# Minibinder interface with a TPM domain-containing protein

The starting design is a 63-residue minibinder of three helices, and it finds no reliable seat on its target, a TPM domain-containing protein. All structures and binding effects here are model predictions, and experiments might show something different.

Target sequence: MEPQRILDLFLYATPTLITGLIAYYFFKEHTKNEDGRRRFLLKKDLQVNSMPLRLQAYERMVLFLERISPTKLLIRVTPTSSEKEQYESLLIQSIEQEFEHNLSQQIYISDKCWGIILAAKNATIQIIRKASLSEKTDTANKLREVILTEMMDRNSPSDAALSFIKSEVSDLW

Starting binder: SREERIKEAVARKLKEAVRIMKKNGVDPDFIYLLAMEVAYFFYDLDDPALDELLDEVKEILNQ

Predicted starting complex, target first:
């Protein structure tokens, strides 16, 4: 039982770990290989003319992170049956649907900020999956209770990402 | 046990990866989010070692 659960958890996290490491390498290479003077001047002009769209995109990201926060998500999305797997799937679907509604916003947001939003989404999903695999969790209502209990006094991935976004937006001023 | 040995190895490797990423200028908030994802995969949510690991990661990032 425990070894099979560990293998399942490992398989679920492996693509996310690979994505995170790849994002790290691209982020590192992007920072060190930025363009010369001409690209700097063009980027500056585009940033000024696109400021309202960029602020709107950051506002949508804040809304996304608030809506997927475990406490807010669980209030909004309630079990439709006693089956924990159905509730787990419903929660994950809700997060992915919220994320897909915002895919086009990535063009207005820094690569760093987008990576942080993706990491927060993936970490939130991992919390839900880990709670569902717990031996304490045998029903949808218990899954809901486990997530709320364990996240009550803990800084969520959404809270960490929100702190970053607020700091980045503040620096735009 | 085997599970405990795996978690101890993960904790060591994660903290080393955190130090490397910080040294290479990766944003601390991004590093912390990745660390949360890894920790949540390997640790039960009610394991006190989870909180200890995340606190250690925060300490490394604040150095």
């Amino acid at each position: 039982m425990e070894p099979q659960r560990i293998l399942d958890l490992f398989l679920y996290a492996t693509p996310t770990l690979i994505t995170g490491l790849i994002a790290y390498y691209f982020f590192k290479e992007h920072t060190k290989n930025e363009d010369g003077r001409r690209r700097f001047l063009l980027k500056k002009d585009l940033q000024v003319n696109s400021m309202p769209l960029r602020l709107q995109a950051y506002e949508r990201m804040v809304l996304f992170l608030e809506r997927i926060s475990p406490t807010k998500l669980l209030i909004r999305v309630t079990p439709t049956s006693s089956e924990k797997e159905q509730y787990e799937s419903l929660l994950i679907q809700s997060i992915e649907q919220e994320f897909e509604h915002n895919l086009s916003q990535q063009i207005y947001i820094s690569d760093k900020c987008w990576g942080i939003i993706l990491a927060a989404k993936n970490a939130t999903i991992q919390i839900i999956r880990k709670a569902s695999l717990s031996e304490k969790t045998d029903t949808a209502n218990k899954l809901r209770e486990v997530i709320l209990t364990e996240m009550m006094d803990r800084n969520s991935p959404s809270d960490a990402a929100l702190s970053f976004i607020k700091s980045e937006v503040s620096d735009l001023w | 046990s085997r599970e405990e040995r795996i978690k101890e190895a993960v904790a060591r490797k994660l903290k080393e990866a955190v130090r490397i990423m910080k040294k290479n200028g990766v944003d601390p908030d991004f590093i912390y989010l990745l660390a949360m994802e890894v920790a949540y995969f390997f640790y039960d949510l009610d394991d006190p070692a989870l909180d200890e690991l995340l606190d250690e990661v925060k300490e490394i990032l604040n150095q």

Each variant is built on the incumbent, the best design so far, and its changes carry forward only if it takes over. Residues belong to the binder unless marked as the target's.

## The loops flanking helix 2

D27L replaces an aspartate with no defined partners in the loop before helix 2. Carrying it, the binder is predicted to bind far better than the start and becomes the incumbent. L27 rests against target I116 and F164, suggesting that covering this hydrophobic patch helps fix the binder in place.

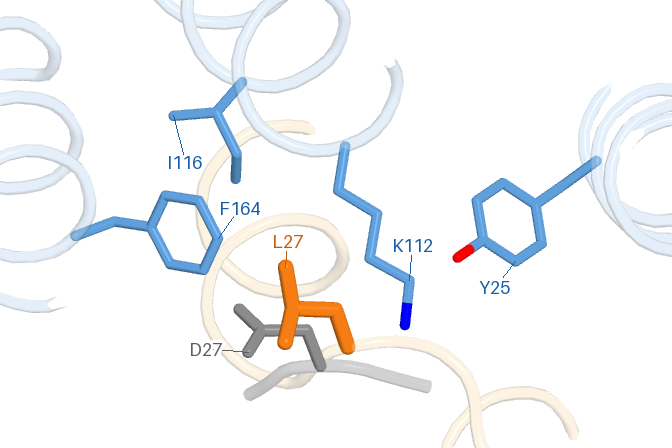
D27L near target I116 and F164, with the old side chain gray, the new one orange and target residues blue. These views use one predicted model apiece and draw its polar contacts as dashes; the discussion ignores those that don't recur across predictions.

L45V shortens a leucine in the loop after helix 2 that contacts target A131 and E150 and makes a backbone hydrogen bond to target R154. Against the incumbent, the variant ranks far lower for predicted binding. It has no dependable placement, perhaps because valine reaches less far and branches close to the backbone.

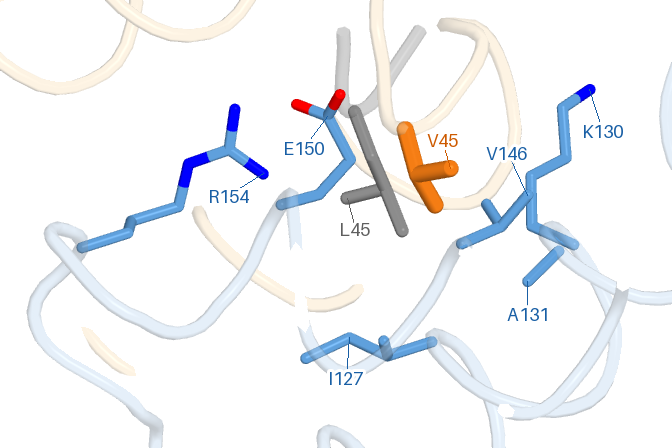
L45V beside target A131, E150 and R154.

## Helix 2 and its surroundings

R2L/V26I/F41S alters a salt bridge to target D8, a glancing contact with target Y25, and a helix 2 phenylalanine that lies on target Q126 and bonds through its backbone to target K130. The set improves predicted binding and is kept. S41 hydrogen-bonds to target Q126, L45 trades target A131 for I127, and L2 and I26 make no lasting contact. A hydroxyl plausibly suits the glutamine's amide, though no change is isolated.

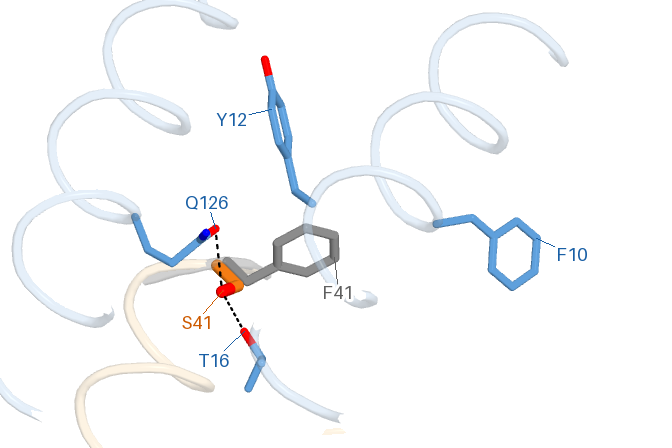
F41S with target Y12, T16 and Q126.

Y32F/L34F/E37K falls within helix 2, where Y32 grazes target A160, L34 has no regular partner, and E37 lies against target N122 and A123. With these changes, the binder is expected to bind far worse than the incumbent. No clear pose emerges, and either the charge reversal or the added bulk could be responsible.

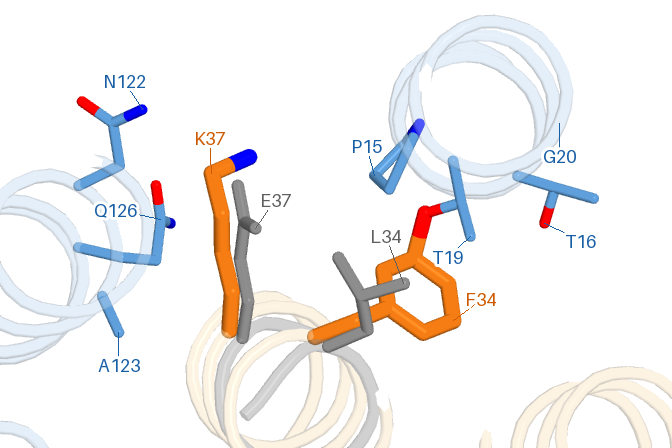
E37K and L34F near target T19, N122 and A123.

I6F/Y32L/D46V changes a helix 1 residue without steady contacts, the tyrosine near target A160, and a loop aspartate paired with target K136. Compared with the incumbent, it ranks far lower for computed binding. Its placement is uncertain, possibly because valine gives up the salt bridge and offers little packing in return.

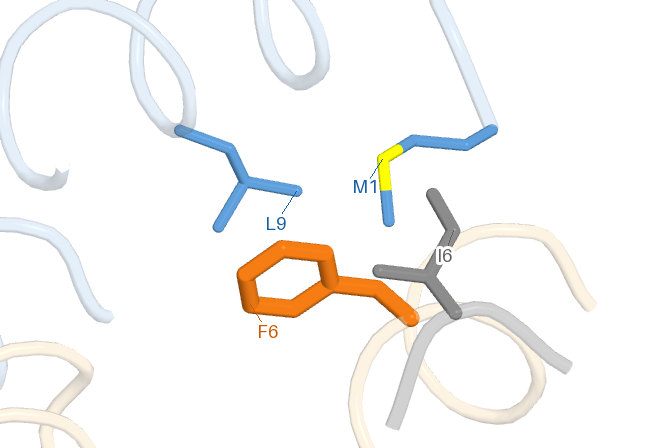
I6F near target M1 and L9, laid onto the incumbent's pose.

E37I/Y40N/S41N/L45Y covers the end of helix 2 and the next loop. E37 meets target N122 and A123, Y40 spans target Q126, I127, R154 and P157, S41 bonds to target Q126, and L45 sits among target I127, I147 and E150. The combination sharply impairs predicted binding. The pose is unresolved; losing the ring at 40 and crowding the site at 45 are both plausible causes.

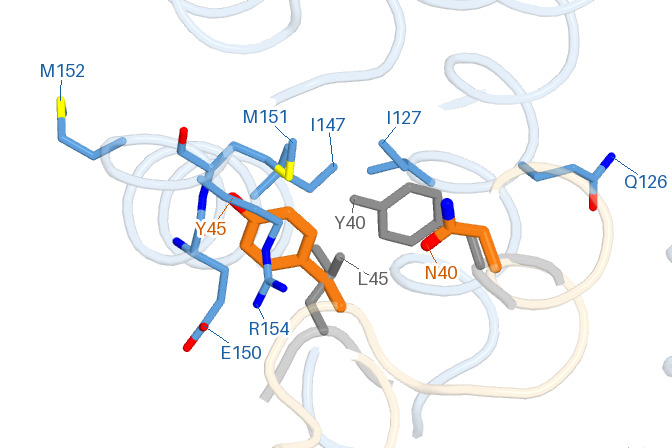
L45Y and Y40N on the incumbent's pose, with target Q126, I127, I147 and R154.

E3D/L33I/L45V/D51K involves E3, which has no steady partner, L33, which nestles among target I116, A119, A120 and P157, the loop leucine at target I147, and a helix 3 salt bridge to target R154. Carrying these, the binder is modelled as binding far worse, with no settled pose. L45V is already costly alone, so little can be inferred about the others.

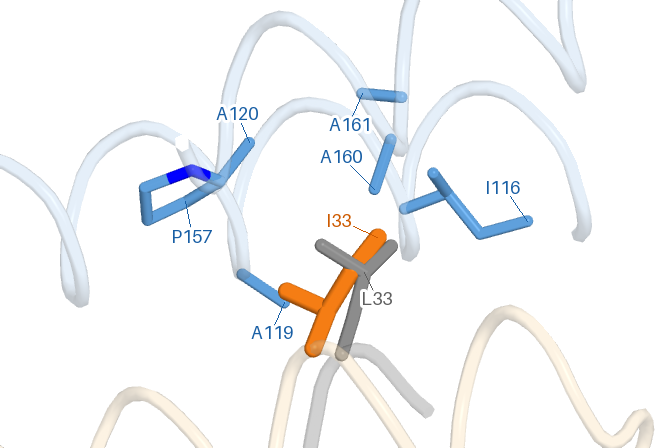
L33I among target I116, A119, A120 and P157.

E3S/L33E/L34F/Y40F changes two residues lacking stable contacts and two, L33 and Y40, that share target P157. Benchmarked against the incumbent, the variant ranks far lower for predicted binding. It cannot be placed reliably, and burying a carboxylate in the nonpolar site around position 33 is a likely contributor.

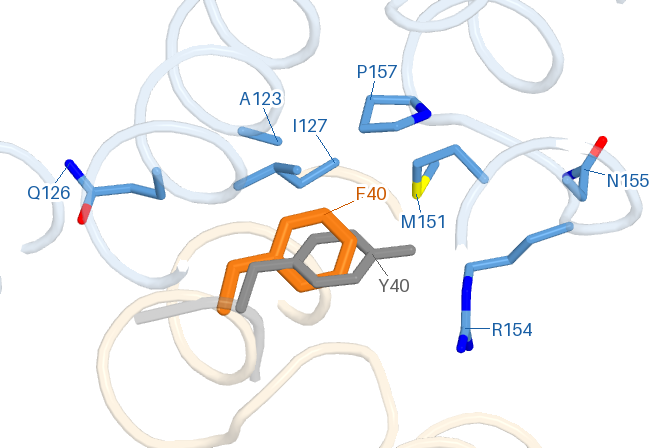
Y40F overlaid on the incumbent's pose, near target Q126, I127 and P157.

F30I/L33A/L45F alters the phenylalanine on target G115 and A119, along with the leucines at target A120 and I147. Together they greatly weaken computed binding. No firm pose remains: alanine may leave a cavity at 33, while phenylalanine may overfill the space at 45.

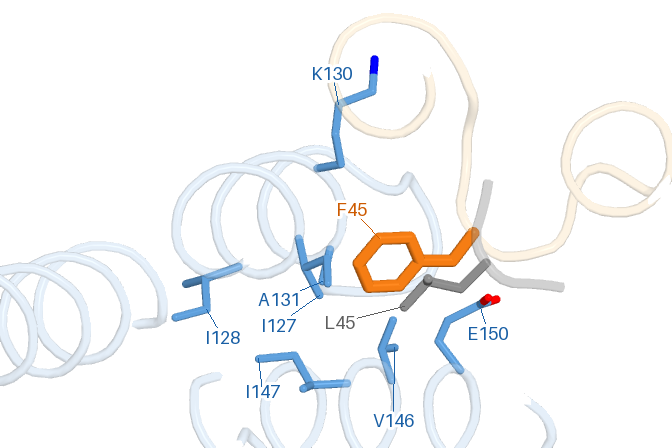
L45F beside target I127, I147 and E150.

L2E/E3K/L33A/E37F combines two N-terminal positions without steady partners with L33, at target A120, and E37, at target N122 and A123. With this set, the binder is predicted to bind far worse and loses its defined position. L33A recurs from the previous variant, making lost leucine packing a reasonable suspect.

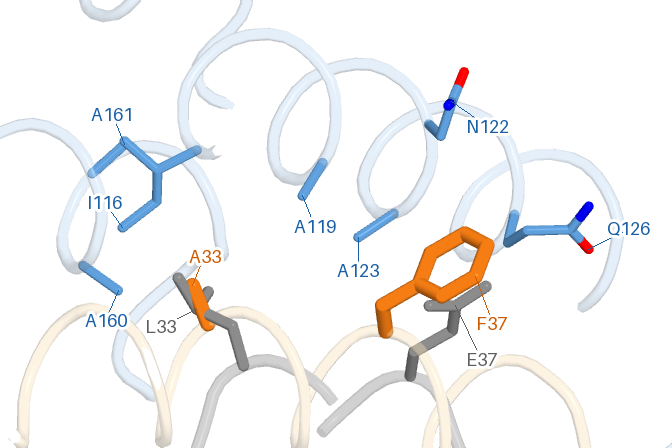
L33A and E37F with target I116, A119, N122 and A123.

## The contact face of helix 2

E37F/S41T replaces the glutamate on target N122 and A123 and the serine bonded to target Q126. The variant ranks higher for predicted binding and becomes the incumbent. F37 keeps both partners and also reaches target Q126, while T41 retains the hydrogen bond and adds packing there. Fuller coverage of this target helix probably helps, and F37 now looks an unlikely cause of the preceding loss.

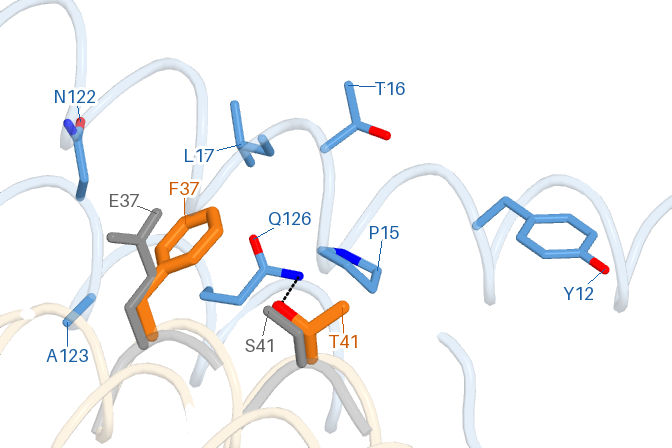
E37F and S41T against target N122, A123 and Q126.

I26M/L33Y/L50D changes I26, now resting on target Y25, L33, whose site now includes target A160, and L50, which brushes target R154 from helix 3. This severely impairs modelled binding. No pose is well supported, perhaps because tyrosine is too large and polar for the alanine-lined site.

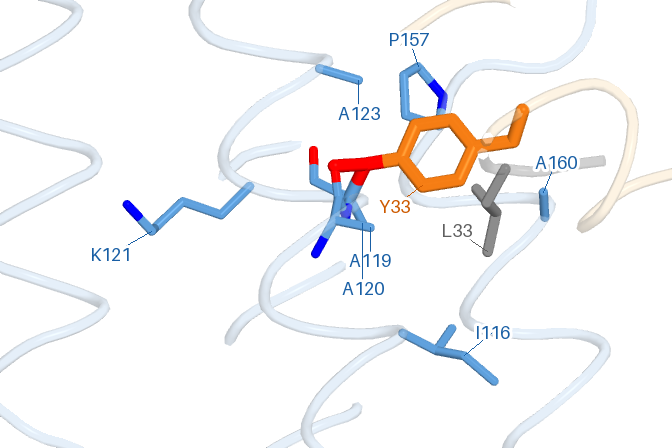
L33Y among target I116, A120, P157 and A160.

M36G removes the side chain lying across target S156 and P157. Carrying this one change, the binder is expected to bind far worse and has no clear seat. Glycine both gives up packing and tends to destabilize helices, so either effect may contribute.

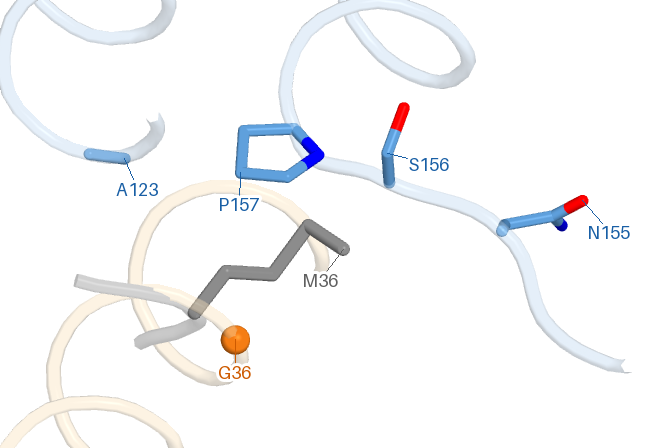
M36G next to target S156 and P157.

N24H/D29L/L33R affects a light helix 1 contact with target F26, the aspartate against target F164, and the leucine at target A120. Set against the incumbent, it ranks far lower for computed binding. The pose is undetermined, consistent with a long, charged arginine fitting poorly in a hydrophobic site.

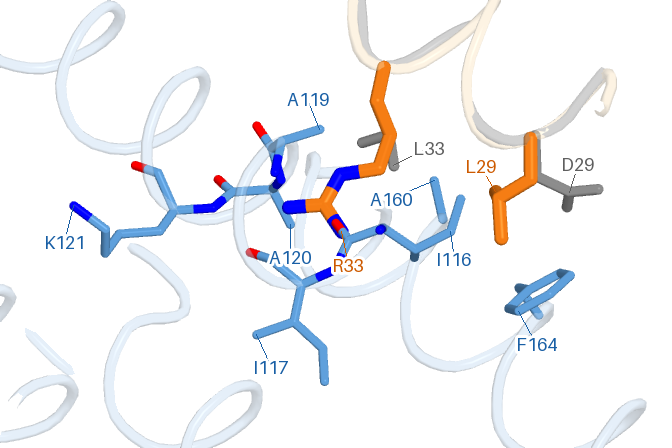
L33R and D29L on the incumbent's pose, with target I116, A120, A160 and F164.

M21E/L34A/M36N/L45R replaces residues that contact, in order, target I22, L21, the S156 and P157 pair, and the site around I147. The set strongly reduces predicted binding and leaves no reliable pose. Stripping out so much hydrophobic packing probably explains this, though the cost cannot be divided among the changes.

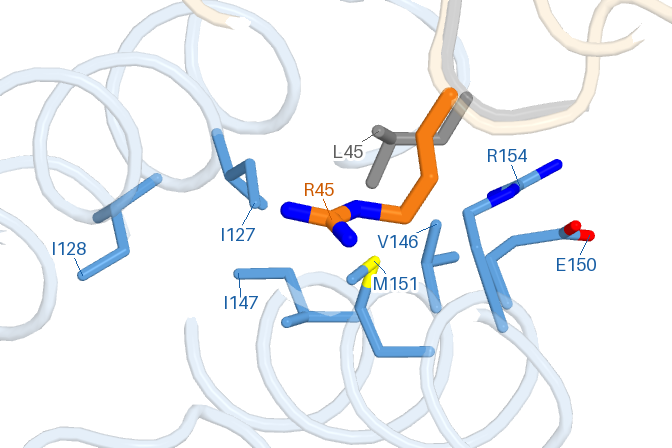
L45R laid onto the incumbent's pose, near target I127, I147, E150 and R154.

## The two ends of the interface

L2R/L27D/D29I/D46W changes L2, which skims target L7, L27 on target I116 and F164, D29 on target F164, and the salt bridge to target K136. With these changes, the binder is predicted to bind better and takes over as incumbent. R2 has no steady contact, D27 meets target K112 and F164, I29 covers target A160 and F164, and W46 lies on target S134, K136 and V146. I29 may assume the hydrophobic role of L27, and the broad tryptophan ring may repay the lost salt bridge, but neither is tested alone.

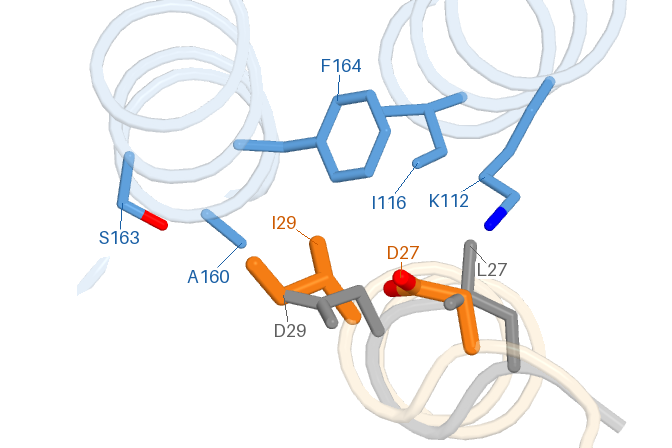
L27D and D29I near target K112, A160 and F164.

D27L/Y32L/M36L/Y43S alters D27 at target K112 and F164, M36 at target S156 and P157, and tyrosines that graze target A160 and K130. Relative to the incumbent, the variant ranks far lower for predicted binding, without a definite pose. Since D27L helps in the starting design, suspicion falls on the others, including M36L, although the background now differs.

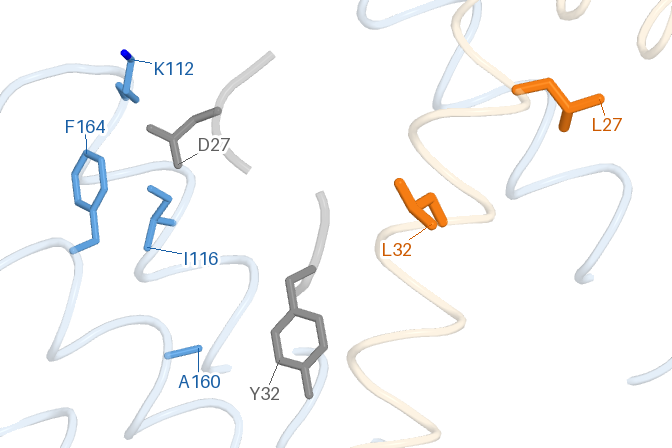
D27L and Y32L overlaid on the incumbent's pose, with target K112, I116, A160 and F164.

D27E/L33F/W46Y makes chemically modest swaps at the residues contacting target K112, A120 and V146, respectively. They greatly impair computed binding, and the binder's position is again unclear. A rigid ring may not fit at 33, and tyrosine offers less surface than tryptophan at 46.

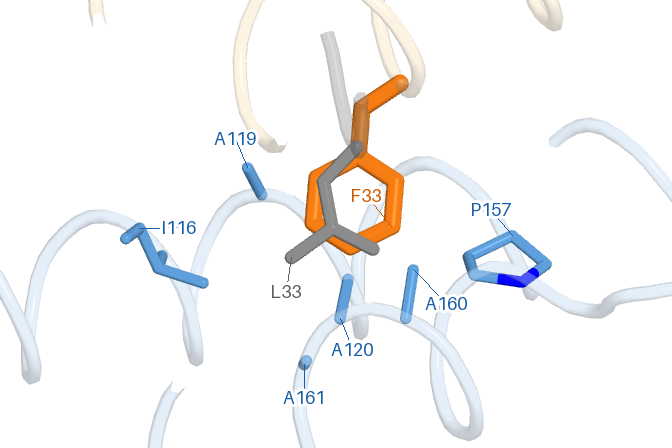
L33F among target I116, A119, A120 and P157.

## The whole interface

The best design overall is the L2R/L27D/D29I/D46W variant. It differs from the start by V26I/D29I/E37F/F41T/D46W, ranks far above it for predicted binding, and has a confidently modelled interface.

Final binder: SREERIKEAVARKLKEAVRIMKKNGIDPIFIYLLAMFVAYTFYDLWDPALDELLDEVKEILNQ

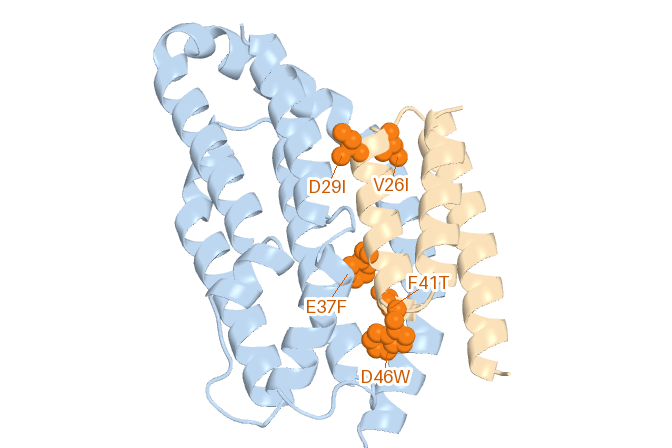
The final complex, with the target pale blue, the binder pale orange and side chains that differ from the start as orange spheres.

The predictions favor a largely hydrophobic helix laid along target residues 112–130 and 156–164. At its center, L33 fills the site around target A120, flanked by F30 and by M36 on target P157. At one end, the favored designs cover target F164 with an aliphatic side chain at 27 or 29. At the other, aromatic F37 and Y40 and the small hydroxyl-bearing T41 surround target Q126. Beyond the helix, they favor leucine at 45, against target I127 and I147 with its backbone bonded to target R154, and a broad ring at 46. Acidic D44 and D51 add salt bridges to target K130 and R154.

The clearest changes to avoid are L45V and M36G, each a large predicted loss alone. Every variant replacing L33, M36, Y40 or L45 ranks far lower, although the evidence for 33 and 40 comes only from combined changes. The predictions favor keeping those side chains, without added charge, bulk or trimming, and extending the packing around them.